A lysine on one of the target's helices stood out at this site: in the starting nanobody, all three binding loops (the CDRs) reached it. The target was a DUF1877 family protein from Pseudomonadota. Every structure and binding outcome described here came from computation, not from experiment.

Target sequence: MSIRGTFYAVTDSQLARVLEGSLDGDDFLAGHSPEAPAERFSGGEAVWYELTKLLGPEDGCGVEGTEVIPEGGAYSFSADVQRISGRLSALDREELTRRYAELDTDFAFDEIYAAILGLVPFYQRLAATKLAMLFNVR

Starting nanobody: QVKLEESGGGLVQAGGSLRLSCAASGSIDSFFIMGWFRQAPGKEREFVADIFLFFRFPYYADSVKGRFTIYRDNYKNTVYLQMNSLKPEDTAVYYCNAHDRLSYRNYWGQGTQVTVSS

A model of the two together, with the target as the first chain:
């Protein structure tokens, strides 16, 4: 079974309850809950490691971390998503290329970049609907 | 700034074990990824393993999977590399690396020699 990274669109309330433990994060993300994330982005699930190295907290992979969800997670409440959506849309390919040069990976830059380009409209939808983001590897 | 101190290298017979330690001090936080690279004489530096201080999720090069284990001590900003079933091809200088996910800067230790005799 390969490790995969997924970005989830959730409400601020859902995120807060996951973090408090009143909503079980594993069940919620696995679809074993009466509630579900509004959306998920899996376009970069195989390159999750590379994404976390290229996209720091202010660039899309979560402004905070948590260990409440097994294997860990990273998240941004809706207010942070607003800011991050703008930053991610403006990320320079040349800057990402410079970050990639520091990364030891078997994936080509273009594969990782394609995933980042897919995250842009995902974040734009979250910003427009005032949703939070939860990122998890499992 | 971040300073990294490695320890635990040495000489060991093939099949043996060593544990490397890397203690970080300075402006380090939970957004860092800490790990190990190695470099044999005349070869390029290669990735060995790292772990997110956030996720506690380890990541390994294929050549060391199943033999090496990376883990951390949250309270000491220290990562460890347990190296088991060592082979002569594991002989290298092992460098601790800390990657700051906010600034995208990398910090490096001075290195510790690991020598595996047959």
């Amino acid at each position: 079974m390969s490790i995969r990274g997924t970005f989830y669109a959730v409400t601020d309330s859902q995120l807060a309850r996951v973090l408090e433990g009143s909503l079980d994060g594993d069940d919620f993300l696995a679809g074993h809950s009466p509630e579900a994330p509004a959306e998920r982005f899996s376009g970069g699930e195989a390159v999750w490691y590379e994404l976390t190295k290229l996209l720091g907290p202010e660039d899309g992979c979560g402004v905070e971390g948590t260990e409440v969800i097994p294997e860990g997670g990273a998240y941004s409440f809706s207010a942070d998503v607003q800011r991050i959506s703008g930053r991610l849309s403006a990320l320079d390919r040349e800057e990402l290329t410079r970050r990639y040069a520091e990364l030891d990976t078997d994936f080509a830059f273009d594969e990782i970049y394609a995933a980042i380009l897919g995250l842009v409209p995902f974040y734009q939808r979250l910003a427009a609907t005032k949703l939070a983001m939860l990122f998890n590897v499992r | 700034q971040v300073k990294l101190e490695e320890s635990g290298g040495g000489l060991v017979q093939a099949g043996g074990s060593l544990r490397l330690s890397c203690a970080a001090s300075g402006s380090i936080d939970s957004f860092f990824i800490m790990g190990w690279f190695r470099q044999a004489p005349g070869k390029e530096r290669e990735f060995v393993a790292d772990i997110f201080l956030f996720f506690r999720f380890p990541y390994y090069a294929d050549s060391v999977k199943g033999r090496f284990t990376i883990y951390r001590d949250n309270y000491k900003n220290t990562v460890y590399l347990q190296m088991n079933s060592l082979k002569p091809e594991d002989t290298a200088v092992y460098y601790c690396n800390a990657h700051d996910r906010l600034s995208y800067r990398n910090y490096w230790g001075q290195g510790t020699q690991v020598t595996v005799s047959s």

Residues are numbered sequentially along each chain, not by an antibody scheme. That lysine, target Lys53, formed a salt bridge with binder Asp50 and lay against binder Ile33 and His99. Each mutant was compared with the parent sequence, meaning the best design up to that point.

## Positions 59 and 106

The variant with Tyr59 to Met in CDR2 and Asn106 to Val in CDR3 was predicted to bind the target better. Met59 kept the contact with target Tyr49 and added Trp48, while Val106 rested on target Glu102, which the asparagine had only grazed. Binder Phe32 also settled onto target Lys53, Gly56 and Pro57. Either mutation could have been responsible, and both were carried forward.

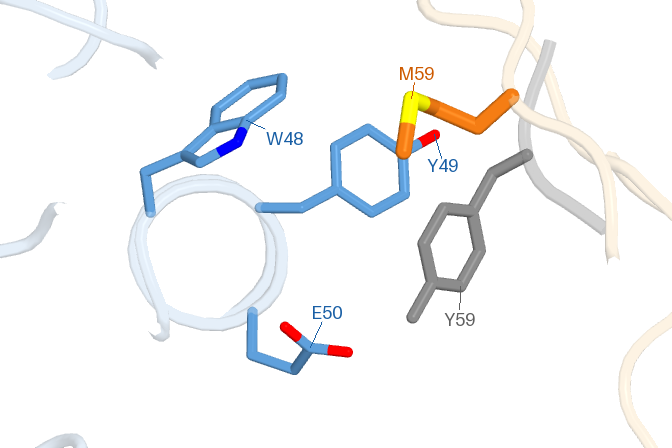
Tyr59 to Met near target Trp48 and Tyr49, with the old side chain gray, the new one orange and target residues blue. Dashes in these pictures mark polar contacts in a single prediction; only those that persist from model to model count as bonds in the text.

## Position 104

Following Tyr104 to Arg in CDR3, the modelled complex was far less stable. The tyrosine had hydrogen-bonded to target Asp59 and the backbone of Leu55. Arginine lost both bonds and brought its positive charge close to target Arg99, probably causing repulsion. Tyr104 stayed.

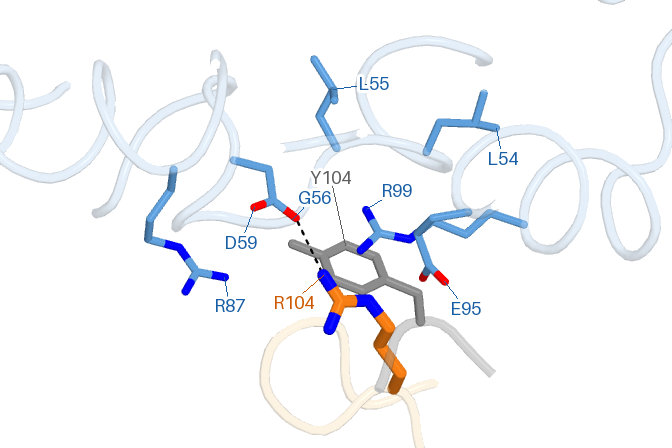
Tyr104 to Arg, with target Leu55, Asp59 and Arg99.

## Positions 32 and 101

Phe32 to Arg in CDR1 and Arg101 to Tyr in CDR3, when placed in the parent sequence, shifted predicted binding very unfavorably. The mutant could not be placed reliably on the target, so its contacts were unknown. It gave up both the ring lying on target Lys53, Gly56 and Pro57 and the salt bridge from Arg101 to target Glu58. Neither mutation was kept.

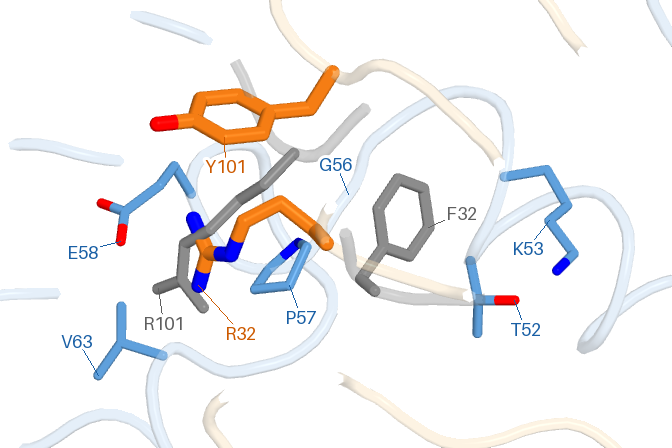
Phe32 to Arg and Arg101 to Tyr, with target Lys53, Pro57 and Glu58.

## Position 32

Bearing Phe32 to Met alone, the binder was expected to bind much less strongly. Methionine left the patch that the ring had covered and merely brushed target Thr52. Hydrophobicity by itself was apparently insufficient on this surface, and Phe32 was retained.

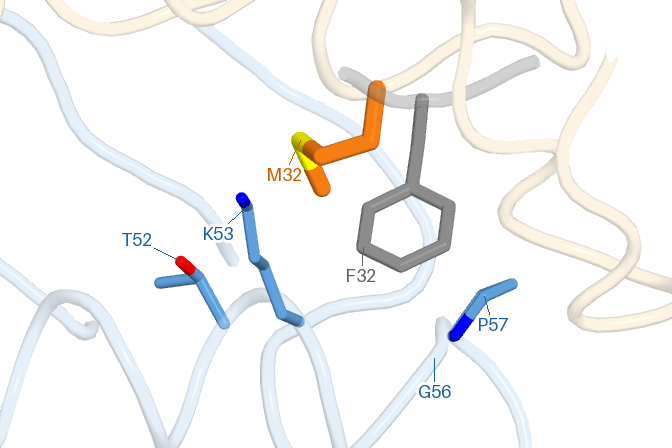
Phe32 to Met, with target Thr52, Lys53, Gly56 and Pro57.

## Positions 32 and 102

The variant with Phe32 to Thr and, in CDR3, Leu102 to Met bound worse in the predictions. The short threonine made no lasting contact, and position 102 moved from target Glu58 to Pro57. Binder Arg101 traded its salt bridge for hydrogen bonds to the target backbone. Losing the ring was a plausible cause, though not isolated here, and the pair was dropped.

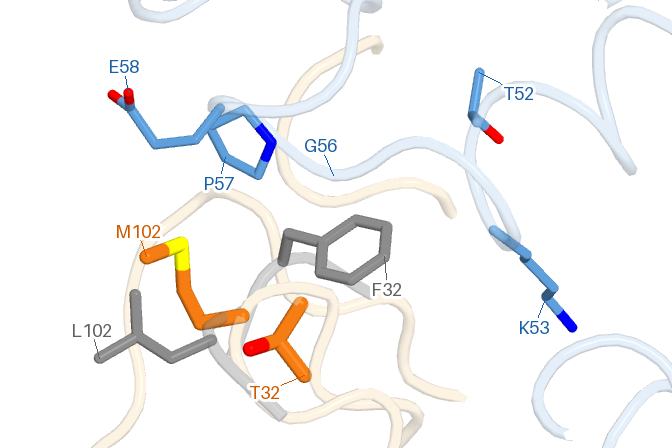
Phe32 to Thr and Leu102 to Met, with target Lys53, Pro57 and Glu58.

## Positions 55 and 106

Following Phe55 to Ile in CDR2 and Val106 to Ala, the computed complex was about equally stable. Ile55 still touched target Gly73 and Ala74 but no longer reached Phe135, and Ala106 stayed against target Glu102. Both positions seemed to tolerate smaller hydrophobic side chains, unless their effects cancelled. The parent sequence was unchanged.

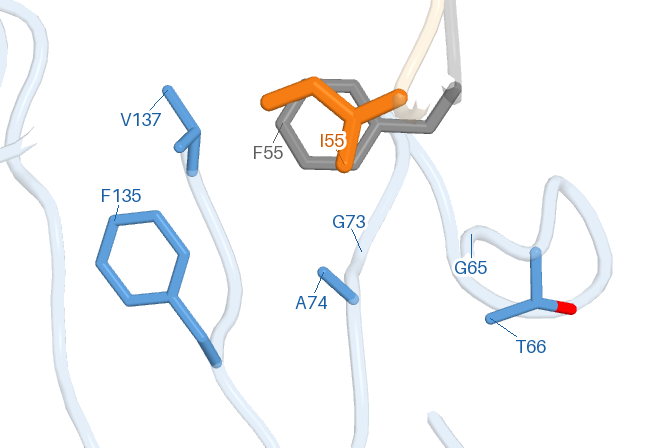
Phe55 to Ile, with target Gly73, Ala74 and Phe135.

## Position 33

Ile33 to Ser in CDR1 shifted predicted binding favorably. Isoleucine had simply leaned on target Lys53, whereas serine hydrogen-bonded to it, and binder His99 gained a bond to the same lysine. A small polar group probably suited the lysine's charged tip better than a branched hydrocarbon did. Ser33 joined the parent sequence.

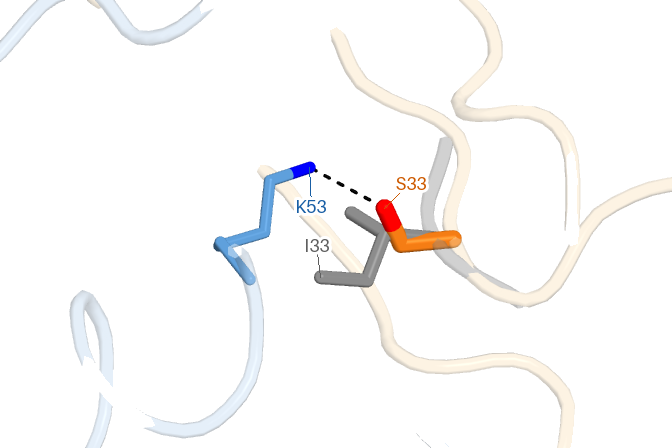
Ile33 to Ser beside target Lys53.

## Position 54

With Phe54 to Gly in CDR2, the binder was predicted to bind less strongly. The phenylalanine had contacted target Thr52, Pro57 and Ala74, and its backbone had hydrogen-bonded to that of target Gly65. Glycine held none of these, perhaps because removing the ring also loosened the loop. Phe54 remained.

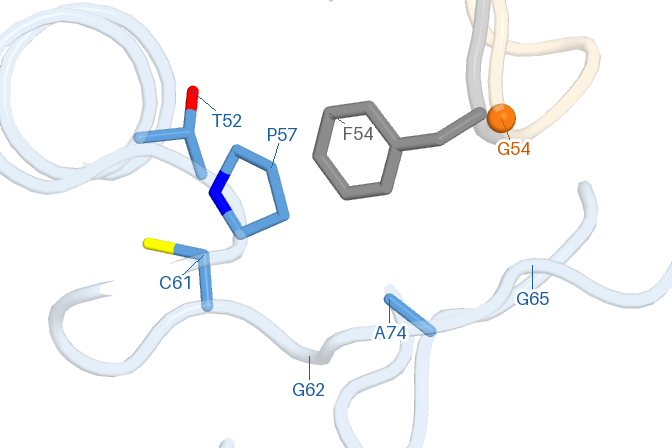
Phe54 to Gly, with target Thr52, Pro57, Gly65 and Ala74.

## Positions 32 and 50

The variant with Phe32 to Asn and, in CDR2, Asp50 to Glu was computed to bind worse. Binder Glu50 preserved the hydrogen bond to target Tyr49 and the salt bridge with Lys53. Asn32 exchanged the ring's broad contact for a hydrogen bond to the backbone of target Thr52, making it the likelier culprit. Both mutations were discarded.

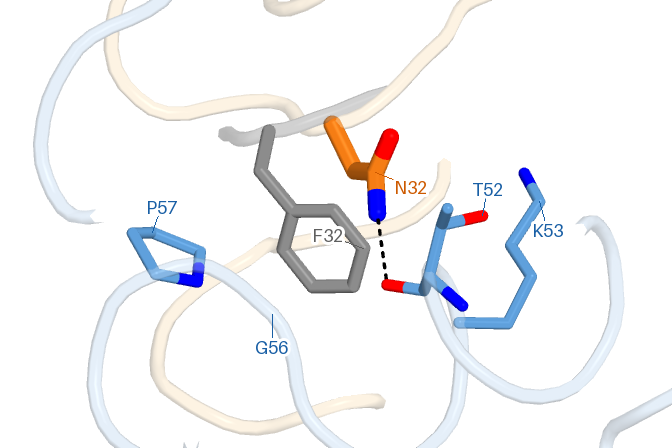
Phe32 to Asn, with target Thr52, Lys53, Gly56 and Pro57.

## Positions 52 and 57

Following Phe52 to Met and Phe57 to Leu, both in CDR2, the modelled complex was much less stable. Met52 kept target Tyr49, Thr52 and Lys53 but lost Trp48. Leu57 kept target Trp48 and Val137 but lost Ile3 and Glu71. The cost could not be divided between the two, and neither was adopted.

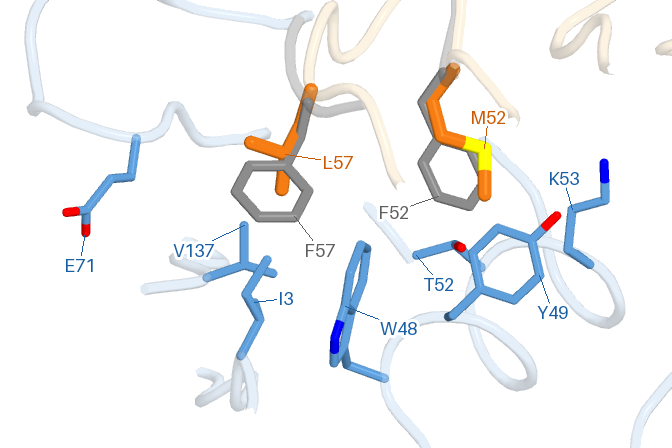
Phe52 to Met and Phe57 to Leu, with target Ile3, Trp48, Tyr49 and Glu71.

## Positions 50 and 57

Asp50 to Tyr together with Phe57 to Leu shifted predicted binding sharply for the worse. Tyr50 lost the salt bridge with target Lys53 and the hydrogen bond to Tyr49, which it now scarcely reached. Leu57 lost only target Ile3. Removing the lysine's acidic partner was a likely cause, although the leucine may have contributed. The parent sequence stood.

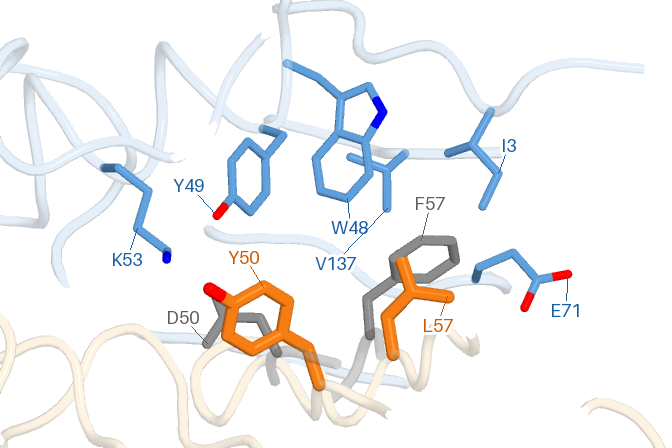
Asp50 to Tyr and Phe57 to Leu, with target Trp48, Tyr49 and Lys53.

## Positions 56 and 106

Bearing Arg56 to Ser in CDR2 and Val106 to Phe, the binder was expected to bind more strongly. Ser56 replaced a salt bridge to target Glu67 with a hydrogen bond. Phe106 stayed on target Glu102 and also reached Lys53, whose long side chain can lie well against a ring. That added contact may have helped, but the mutations were tested only together, and both were kept.

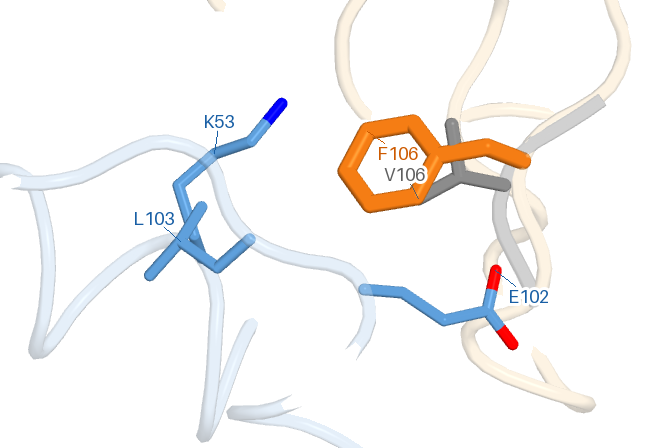
Val106 to Phe, with target Lys53 and Glu102.

## A hydroxyl at position 32

The Phe32 to Tyr variant was predicted to bind far worse. Tyrosine kept the ring's contacts and even hydrogen-bonded to the backbone of target Thr52, so its own contacts did not explain the result. Binder Phe54, however, lost target Thr52, Cys61 and its backbone bond to Gly65, suggesting that the hydroxyl disturbed the neighboring loop. Phe32 stayed.

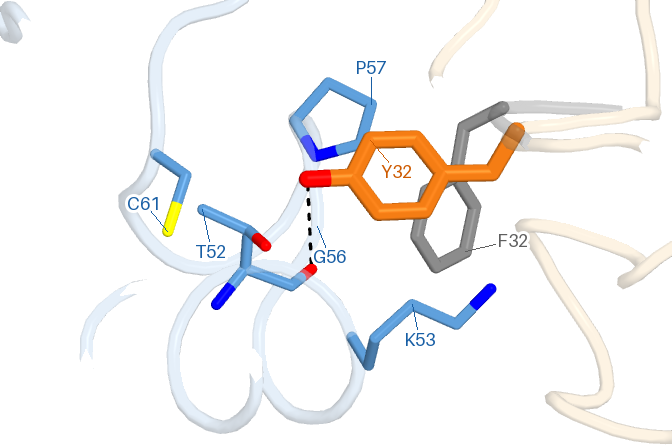
Phe32 to Tyr, with target Thr52, Lys53, Pro57 and Cys61.

## Positions 57 and 59

Following Phe57 to Val and Met59 to Tyr, the computed complex was more stable. Val57 kept target Trp48 and Val137, exchanging Ile3 and Glu71 for Gly72. The restored Tyr59 touched target Trp48 and Tyr49, as methionine had. Binder Phe55 gained target Ala74 and Phe135, so CDR2 may have seated better as a whole. Both mutations were carried forward.

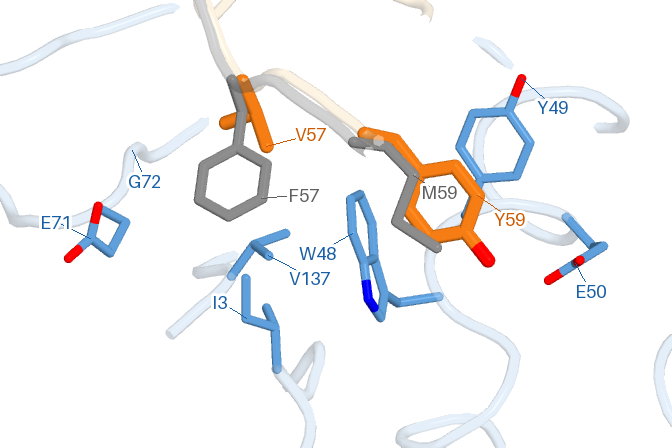
Phe57 to Val and Met59 to Tyr, with target Trp48, Tyr49, Gly72 and Val137.

## Positions 54 and 101

Phe54 to Pro and Arg101 to Phe, placed in the parent sequence, shifted predicted binding very unfavorably. Proline, which has no backbone hydrogen to donate, lost the bond to target Gly65 and touched only that residue. Phe101 stayed on target Pro57 but could not form the salt bridge with Glu58. Either loss might have mattered, and neither mutation was kept.

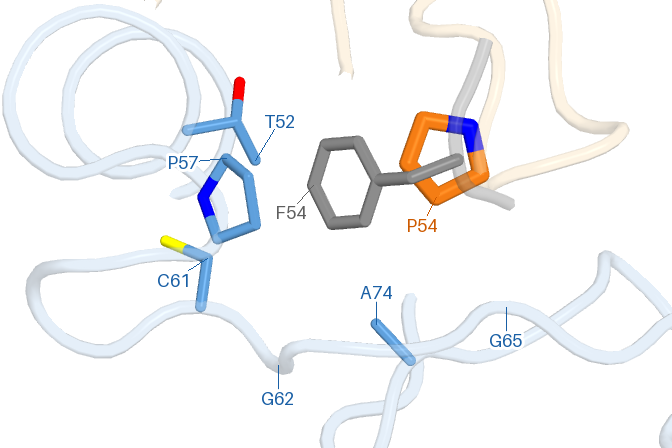
Phe54 to Pro, with target Thr52, Pro57, Gly65 and Ala74.

## What the predictions favored

The best design carried Ile33 to Ser, Arg56 to Ser, Phe57 to Val and Asn106 to Phe. It had a confidently modelled interface and was predicted to bind far better than the starting nanobody.

Final nanobody: QVKLEESGGGLVQAGGSLRLSCAASGSIDSFFSMGWFRQAPGKEREFVADIFLFFSVPYYADSVKGRFTIYRDNYKNTVYLQMNSLKPEDTAVYYCNAHDRLSYRFYWGQGTQVTVSS

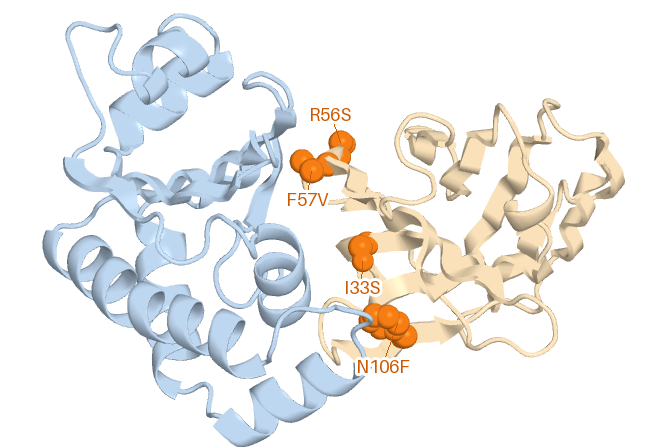
The whole final complex, with the target pale blue, the binder pale orange and the side chains that differ from the start as orange spheres.

The predictions favored surrounding target Lys53 with an acid at binder position 50, hydrogen-bonding partners at 33 and 99, and phenylalanine at 32. Binder Phe54 beside target Gly65 and Tyr104 bonded to target Asp59 also appeared important. Mutations made only in pairs gave weaker support for Phe52 against target Trp48, Arg101 opposite target Glu58, and the combination of Ser56, Val57, Tyr59 and Phe106.

The predictions argued against replacing Phe32, even with tyrosine, stripping the ring from position 54, or placing a positive charge beside target Arg99. Designs that gave up the salt bridge to target Lys53 or Glu58 also fared poorly.